Nanobody variants against a bacterial tRNA methyltransferase

The target is bacterial tRNA (guanosine(18)-2'-O)-methyltransferase.

Target sequence: MQQWEKLLNEKKLSIEEQQRLWDFLSHYITPRRKTLFQEKIAHRTYHITVVVEDIYQERNASAVVRSAECFGVQSVHIIENHNEYKIAKGIAKGADKWVDLHIYDQKEQNNTEVCLQSLKAQGYRLVATTPHQDDCYIHELDLRYPTAFIMGGEKDGLTPTAMEMADAYVKIPIYGFTESFNLSVATAIILYESTRRLHQSDIKWQLSEELRLRKLIEWTLKSVSDANKLLARFFEEQASNAN

Starting nanobody, numbered sequentially like the target: EVQLQASGGGLVQAGGSLRLSCAASGRIDSNAIVAWFRQAPGKEREFVTAIYRFGDYTSYTDSVKGRFTISRDNAKNTVYLEMNSLKPEDTAVYYCATRDPGEIGDYEEADGLQYWGQGTQVTVSS

The two are predicted to dock like this:
């Protein structure tokens, strides 16, 4: 975690303070970059997120992160219960620049349980992407609730913990002899169909004003040199003006 | 528009029981996540318990585990908090709270909730 991320989390800025911070920071990026951020943020969502359990290959993890970013799915959760290869640290640099990447890799806990409990506590419906007697097709899934899609690893699929904690089960229609897609392809199909349906719906999937400002601030700090100095300067100026 | 109403508080002796109700109306459906918070005099609101979507996951703060039970009646769109083995330290105003069903948030932090019912006083005498 970057030093400025820690400071920003500690300050717990009001919406008004975040607006002033973003106005301040936007002077240090080009007007074209500012316009681009405003255009892209309009399509970001936390209403859909993706969880990948026990990915064995780094390129599949990187492809999942890239697909999420392309579809405007703002957060990705990577579960590693097998830490021998440290797959999360091998995710290609830059794949996570514009998304929230959450890594669950502690040795002495059930990382699946920790991740999925946290998502339930945030209000997510947990949807396993695997055939089940109570499953439905991705195009039929009820998307009224924030939804976390749980994708199984390449080797063993979903763990019993993930299957037990799932609230629903979804599948992609398959008409061939082959019974499954590659993990990263399945993820892209799930994210494409779910976001397409959200964009055509009355569901409030867009970010709140507070979350928009927070992400714009973060993207700007990732785009400037000396982000730590700029953030510190802003807080010094705010303290002087409060007097 | 979302409206919540907490009720069922009162005066009870230590070791006694009470059942609180949180009735919801407006845009809140029967799968809404509902949290109970309490506020003792001079203290901040603290998380007590929550019932999450689909009824199979509940959360309790440590001090109430085994004594309090949260449940839901979907037909009445009402969440209940059954409080048993009450202690003087349970004395507080109890509030139920939620957020817009389409939004994520931290239901165990007061700052993560958008809609708050009026509180109901629970007083436990020794």
């Amino acid at each position: 975690m970057q030093q400025w991320e820690k400071l920003l989390n500690e300050k717990k800025l009001s919406i008004e303070e975040q607006q002033r911070l973003w106005d301040f920071l936007s002077h240090y990026i080009t007007p074209r970059r500012k316009t681009l951020f405003q255009e892209k943020i309009a399509h970001r969502t936390y209403h859909i997120t993706v969880v990948v359990e026990d990915i064995y290959q780094e390129r599949n993890a990187s492809a999942v992160v890239r697909s999420a970013e392309c579809f405007g799915v703002q957060s990705v959760h990577i579960i590693e219960n097998h830490n021998e290869y440290k797959i999360a640290k091998g995710i290609a640099k830059g794949a996570d620049k514009w998304v929230d990447l959450h890594i669950y890799d502690q040795k002495e806990q059930n990382n699946t349980e920790v991740c999925l409990q946290s998502l339930k506590a945030q209000g997510y419906r947990l949807v396993a992407t695997t055939p089940h007697q109570d499953d439905c097709y991705i195009h039929e899934l009820d998307l009224r609730y924030p939804t976390a899609f749980i994708m199984g690893g390449e080797k063993d699929g979903l763990t019993p913990t993930a299957m037990e904690m799932a609230d629903a089960y979804v599948k992609i229609p398959i008409y061939g002899f082959t019974e499954s897609f590659n993990l990263s392809v399945a993820t892209a199909i799930i994210l494409y169909e779910s976001t397409r349906r959200l964009h055509q719906s009355d569901i409030k999937w867009q970010l709140s004003e507070e979350l928009r400002l927070r992400k714009l601030i973060e993207w700007t700090l990732k785009s400037v040199s000396d982000a730590n100095k700029l953030l510190a300067r802003f807080f010094e100026e705010q303290a002087s003006n409060a007097n | 528009e979302v409206q919540l109403q907490a009720s069922g508080g009162g005066l009870v002796q230590a070791g006694g029981s009470l059942r609180l109700s949180c009735a919801a109306s407006g845009r809140i459906d029967s799968n809404a996540i509902v949290a109970w918070f309490r506020q003792a005099p001079g203290k901040e609101r603290e998380f007590v318990t929550a019932i999450y979507r689909f009824g199979d996951y509940t959360s309790y703060t440590d001090s109430v585990k085994g004594r309090f039970t949260i449940s839901r009646d979907n037909a009445k769109n009402t969440v209940y908090l059954e409080m048993n083995s009450l202690k003087p330290e349970d004395t507080a105003v109890y509030y139920c709270a939620t957020r817009d069903p389409g939004e994520i948030g931290d239901y165990e932090e007061a700052d993560g909730l958008q809609y708050w019912g009026q509180g109901t006083q629970v007083t436990v005498s020794s």

Every structure and effect on binding here comes from computation, not experiment.

1. Would a variant with lysine in place of Arg53, serine in place of Phe54 and asparagine in place of Asp56, all in the binder's CDR2, be preferred over the starting design? Result: No, predicted binding is far worse. No reliable pose emerges. Originally, Arg53 hydrogen-bonds to the target's Gly123 backbone and touches its Tyr145, Phe54 rests against target Arg125, Tyr145 and Asp167, and Asp56 has no steady partner. Serine probably cannot replace the ring's broad surface. The start remains the working design.

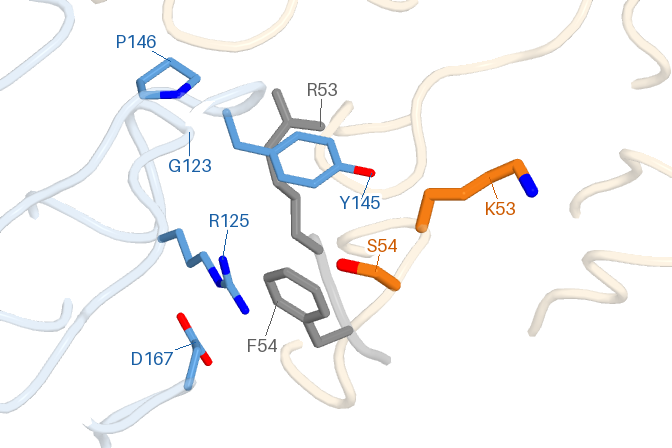
Ser54 and Lys53 (orange) and the old side chains (gray), overlaid on the earlier pose near target Gly123, Arg125 and Tyr145 (blue). Each close-up shows one of several predicted models, with close polar atoms joined by dashes; only those that persist from model to model count as bonds in the text.

2. Do methionine in place of Ile104, leucine in place of Gly105 and threonine in place of Tyr107, in CDR3, hurt or help? Result: They hurt predicted binding badly. Ile104 normally nestles among target Tyr46, Tyr124 and Pro146, while Gly105 pairs backbones with target Gln122, which Tyr107 also touches. The variant cannot be placed confidently, perhaps because that close approach needs glycine.

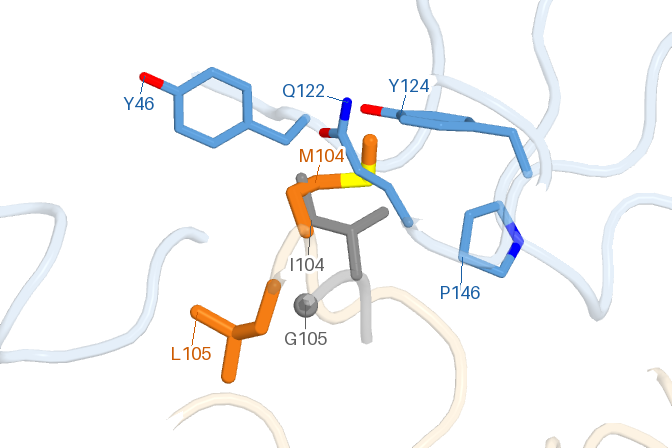
Met104 and Leu105 overlaid on the earlier pose, with target Tyr46, Gln122, Tyr124 and Pro146.

3. Do asparagine in place of Asp29, glycine in place of Asn31 and leucine in place of Tyr107 reduce affinity? Result: Yes, predicted affinity falls sharply. The pose becomes uncertain. Both original CDR1 residues hydrogen-bond to target Tyr145, and glycine has no side chain to offer it, though the other substitutions may also matter.

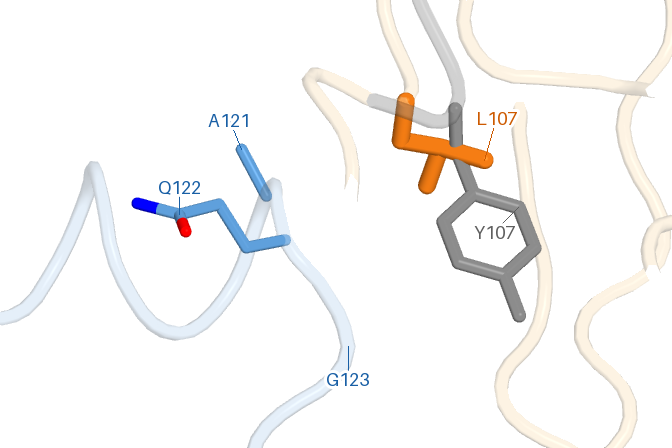
Leu107 beside target Ala121, Gln122 and Gly123.

4. With glutamate in place of Arg53, isoleucine in place of Phe54 and leucine in place of Ile104, does the binder hold more or less avidly? Result: Much less avidly, by prediction. No dependable pose appears. Glutamate's side chain cannot donate arginine's hydrogen bond to the target backbone, and the other substitutions reshape hydrophobic contacts around target Tyr145 and Pro146. Any could be responsible.

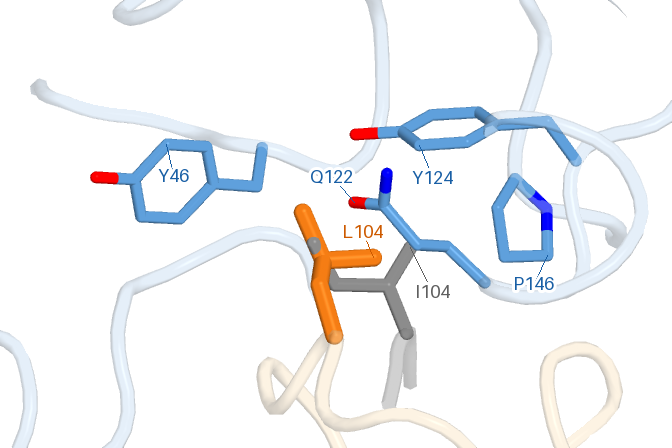
Leu104 among target Tyr46, Gln122, Tyr124 and Pro146.

5. What is the binding consequence of arginine in place of Tyr57 and glutamine in place of Tyr107? Result: Greatly reduced binding is predicted. The rings that lean on target Lys120 and Gln122, respectively, are gone, and placement is unreliable. Flexible polar chains may cover these residues poorly.

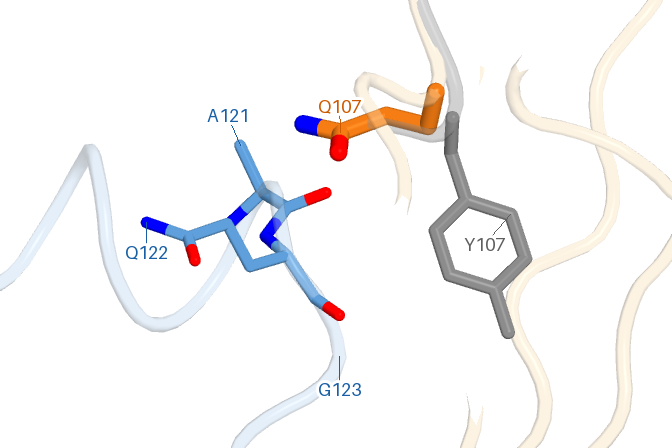
Gln107 overlaid on the earlier pose, with target Ala121, Gln122 and Gly123.

6. Is a variant with asparagine in place of Asp29, arginine in place of Tyr57 and histidine in place of Pro101 worse at binding? Result: Yes, it is predicted to be far worse. No convincing pose forms. Besides altering contacts with target Tyr145 and Lys120, it removes a CDR3 proline that only grazes target Arg144, Tyr145 and Pro146 but may stiffen the loop.

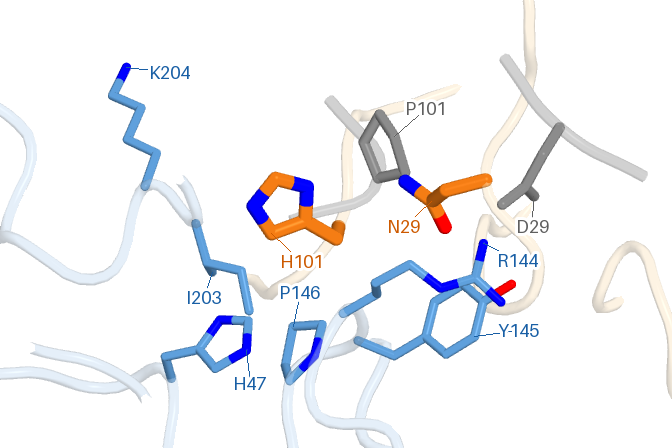
His101 and Asn29 overlaid on the earlier pose, with target Arg144, Tyr145 and Pro146.

7. Would phenylalanine in place of Asn31, glutamine in place of Arg53 and aspartate in place of Gly105 be preferred? Result: No, the working design is expected to bind far better. The original residues hydrogen-bond to target Tyr145, Gly123 and Gln122, respectively. Disturbing them together may explain why the variant has no trustworthy pose.

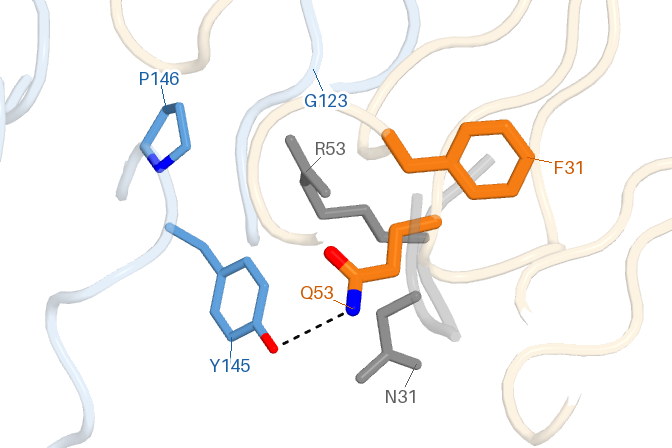
Gln53 and Phe31 near target Gly123, Tyr145 and Pro146.

8. Do histidine in place of Tyr52, arginine in place of Gly105 and glycine in place of Tyr107 hurt or help? Result: They hurt greatly, the prediction says. The pose is unresolved. Histidine offers target Lys120 and Ala121 a smaller, more polar ring, while beside target Gln122 one position gains bulk and another loses it, plausibly spoiling the fit.

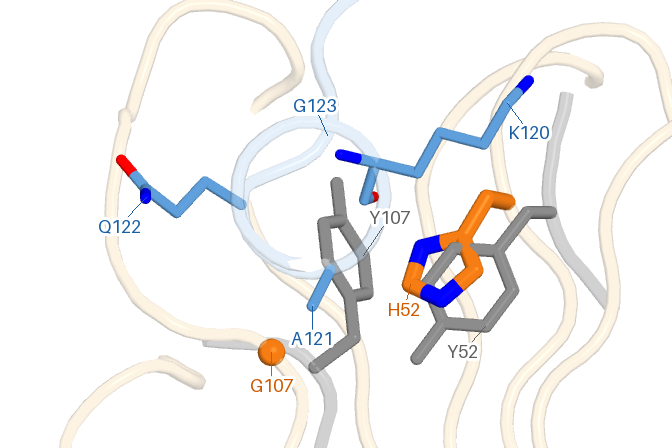
His52 and Gly107 near target Lys120, Ala121 and Gln122.

9. Do glycine in place of Ile33, valine in place of Ile104 and asparagine in place of Asp106 reduce affinity? Result: No, predicted affinity increases. In CDR1, position 33 gives up its contact with target Gly123, which binder Arg53 now lies against. Val104 keeps target Tyr124 and Pro146 and trades Tyr46 for Gln122, while Asn106, like the aspartate, only brushes the target. Binder Asp29 gains a salt bridge to target Arg144, although binder Tyr107 leaves Gln122. Smaller side chains may let the loops settle better, but no substitution is isolated. This becomes the working design.

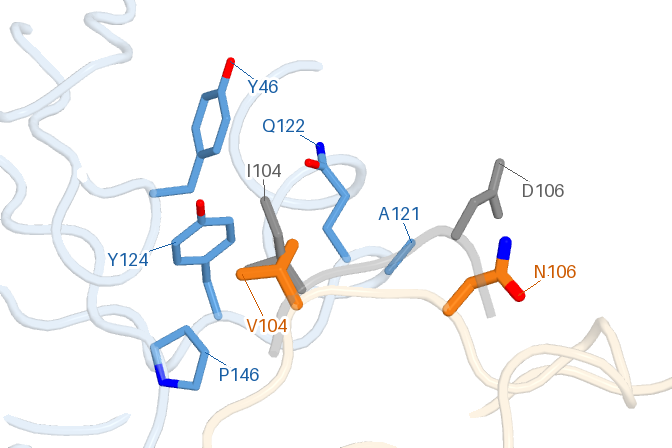
Val104 and Asn106 near target Ala121, Gln122, Tyr124 and Pro146.

10. With asparagine in place of Gly102, valine in place of Glu103 and glutamine in place of Glu108, all in CDR3, is binding more or less avid? Result: Far less avid, in the model. These positions previously touch the target lightly or not at all. Now Asn102 meets target His47 and Trp205 and hydrogen-bonds to the Lys204 backbone, Val103 skims target Ser208 and Leu211, and Gln108 reaches target Ala121. However, the pose shifts, breaking binder Asp29's bonds to target Arg144 and Tyr145 and binder Arg53's bond to Gly123. Those losses apparently outweigh the gains.

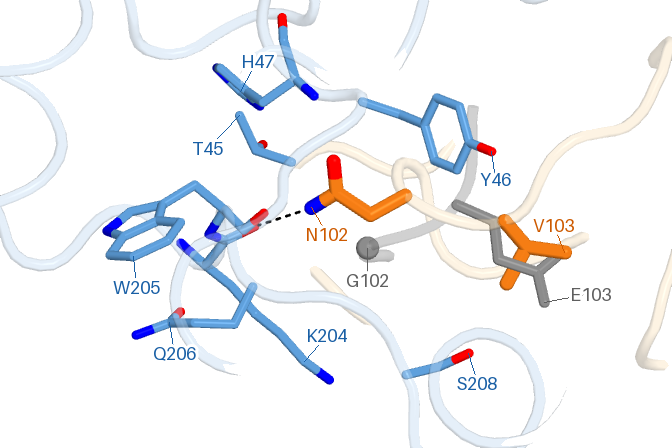
Asn102 and Val103 near target His47, Lys204 and Trp205, with the old binder overlaid on the new pose.

11. What follows from glycine in place of Asn31, phenylalanine in place of Tyr57 and alanine in place of Val104? Result: Predicted binding is much reduced. No firm pose is found. All three substitutions trim residues that touch the target, at Tyr145, Lys120 and Tyr124, respectively. Alanine may be too small for the hydrophobic site valine occupies.

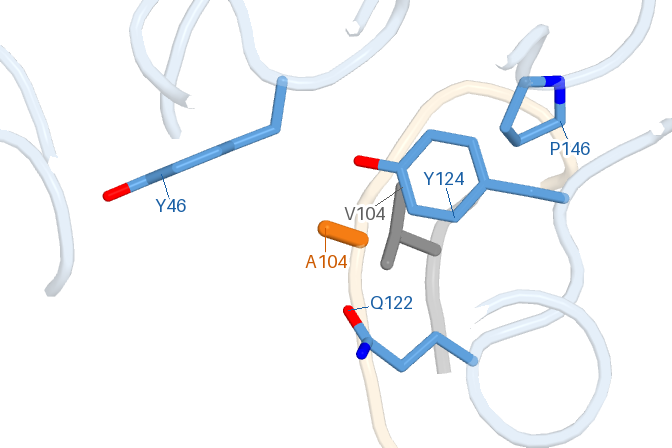
Ala104 among target Tyr46, Gln122, Tyr124 and Pro146.

12. Is a variant with tryptophan in place of Pro101 and phenylalanine in place of Glu103 worse at binding? Result: Yes, far worse by prediction. Pro101 now sits against target Arg144 and Tyr145, and Glu103 skims target Pro146. Large rings here may crowd the interface or reshape CDR3, but the pose is too uncertain to tell.

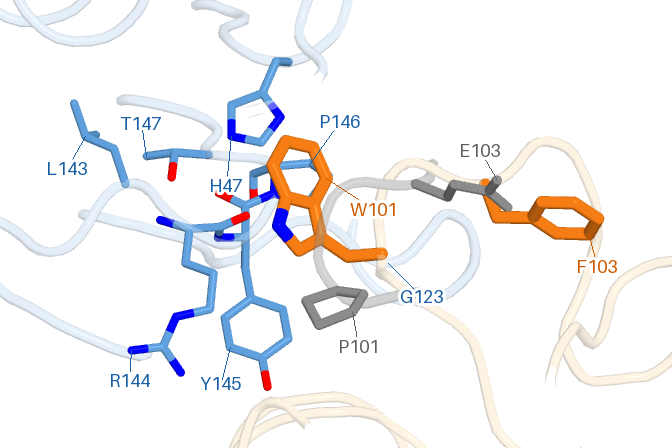
Trp101 and Phe103 overlaid on the earlier pose, with target Arg144, Tyr145 and Pro146.

13. Would asparagine in place of Arg99 and asparagine in place of Gly102, both in CDR3, be preferred? Result: Yes, the variant is predicted to bind better. Position 99 has no steady partner before or after. Where glycine made only glancing contacts, Asn102's amide hydrogen-bonds to the target's Lys204 backbone. Binder Tyr57 moves from target Ala121 to Met165, and binder Tyr107 pairs backbones with Ala121, though contacts with target Arg144 lapse. The added hydrogen bonds plausibly help, and both substitutions join the working design.

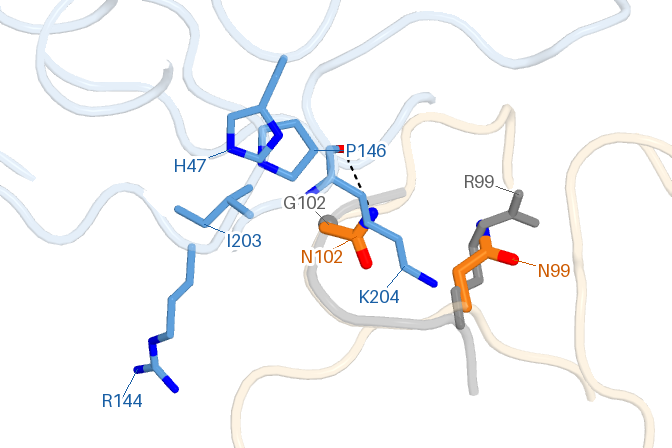
Asn102 and Asn99, with target His47, Pro146 and Lys204.

14. Do phenylalanine in place of Ala32, phenylalanine in place of Tyr52 and valine in place of Glu103 hurt or help? Result: They help predicted binding. The substituted residues' contacts do not explain why: position 32 still has no steady partner, Phe52 covers target Lys120 and Ala121 as tyrosine did, and Val103 remains marginal. Elsewhere, binder Thr58 gains a backbone hydrogen bond to target Gln117, and binder Asp29 settles against Tyr145. All three are carried forward. Since Asn102 and Val103 now coexist, variant 10's setback may reflect Gln108 or the different background.

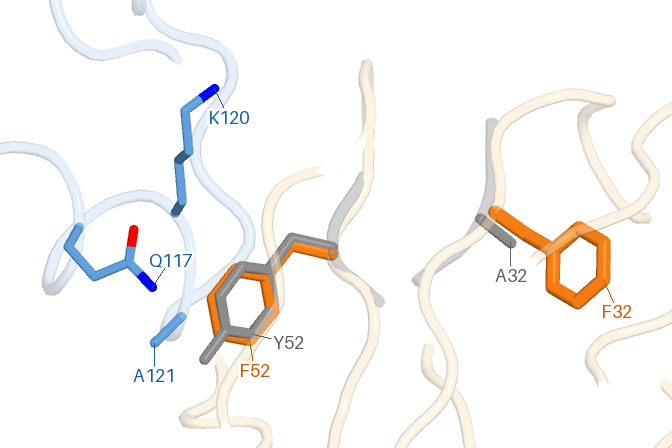
Phe52 and Phe32, with target Gln117, Lys120 and Ala121.

15. Do histidine in place of Arg53, glutamate in place of Phe54 and tryptophan in place of Val103 reduce affinity? Result: Yes, computed affinity drops steeply. His53 keeps the bond to target Gly123, Glu54 exchanges the ring's broad contact for a hydrogen bond to target Tyr145, and Trp103 reaches target Leu211. The pose shifts, pulling binder Asp29 off Tyr145 and bringing binder Arg27 near target Lys204, a probable repulsion.

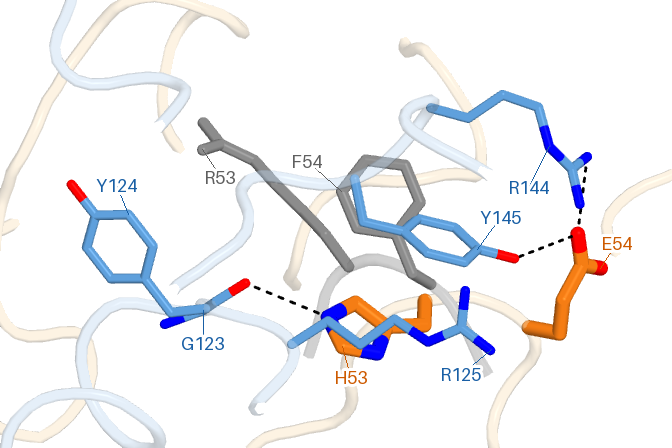
Glu54 and His53 near target Gly123, Arg125 and Tyr145, with the old binder overlaid on the new pose.

16. With valine in place of Arg53, isoleucine in place of Pro101 and tyrosine in place of Asn106, is binding more or less avid? Result: Much less avid, the model suggests. Ile101 adds contact with target Arg144, and Tyr106 presses against target Ala121 and Gln122. But Val53 touches target Gly123 without hydrogen-bonding, and binder Thr58 loses its bond to Gln117. Extra packing seems not to repay those losses.

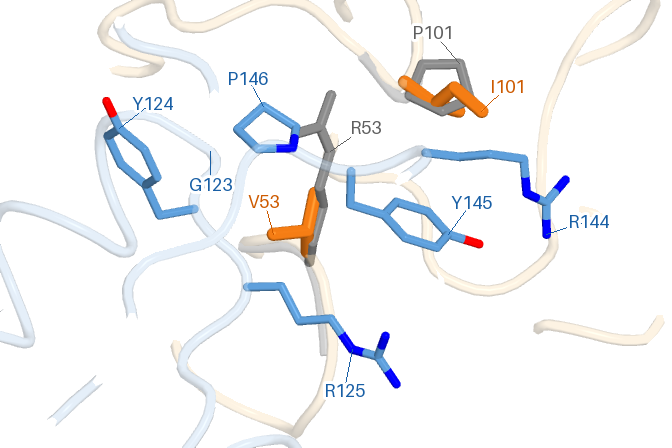
Val53 and Ile101 near target Gly123, Arg144 and Tyr145.

17. What is the consequence of leucine in place of Phe54, arginine in place of Tyr57 and arginine in place of Pro101? Result: Strongly reduced binding is predicted. Leu54 touches target Arg144 and Tyr145 but loses Arg125 and Asp167. Arg57 leaves target Met165 and bonds to the Lys120 and Tyr124 backbones, while Arg101 leaves target Tyr145 for the Gln206 and Leu207 backbones. The pose shifts and binder Asp29 loses Tyr145, so the new bonds appear to cost the established fit.

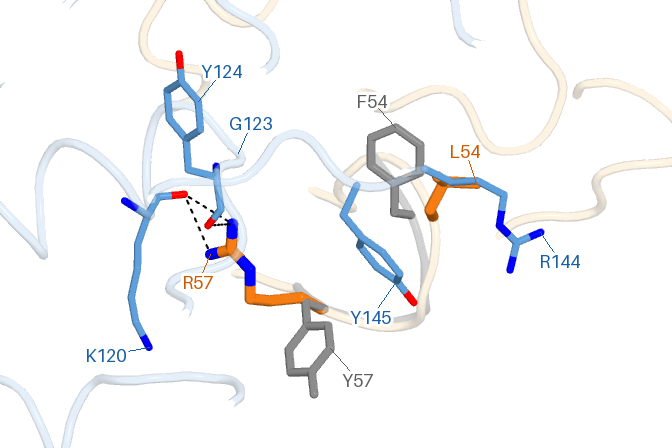
Arg57 and Leu54 near target Lys120, Tyr124 and Tyr145, with the old binder overlaid on the new pose.

Variant 14 is the best overall, with a confidently modelled interface and predicted binding far better than the start's. It carries Phe32, Gly33, Phe52, Asn99, Asn102, Val103, Val104 and Asn106.

Final sequence: EVQLQASGGGLVQAGGSLRLSCAASGRIDSNFGVAWFRQAPGKEREFVTAIFRFGDYTSYTDSVKGRFTISRDNAKNTVYLEMNSLKPEDTAVYYCATNDPNVVGNYEEADGLQYWGQGTQVTVSS

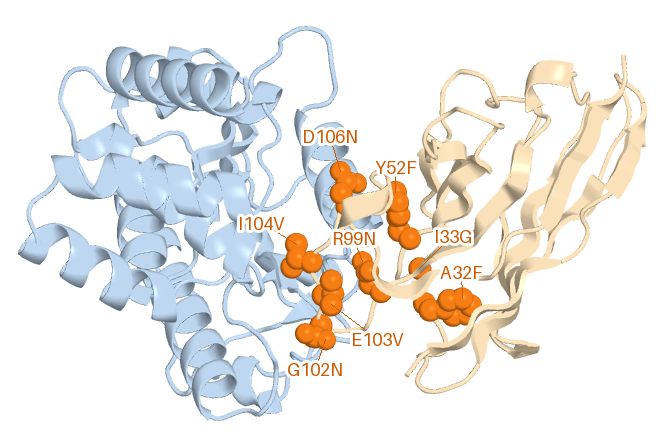
The final complex, with the target pale blue, the binder pale orange and side chains that differ from the start as orange spheres.

The predictions favor a binder that surrounds target Tyr145 with Asp29, Pro101 and Phe54, whose ring also covers target Arg125 and Asp167. They favor aromatic rings at binder positions 52 and 57 against target Lys120, and a compact, branched hydrophobic residue at 104 among target Tyr46, Tyr124 and Pro146. The target's backbone supplies hydrogen-bond partners: Gly123 for binder Arg53, Lys204 for Asn102, and Gln122 and Ala121 for the main chain of Gly105 and Tyr107.

The predictions disfavor variants that replace Arg53, Phe54, Pro101, Gly105 or Tyr107, put arginine at 57 or large rings at 103, or gain contacts by pulling Asp29 off target Tyr145. Because substitutions always come in groups, these preferences remain inferences about individual positions.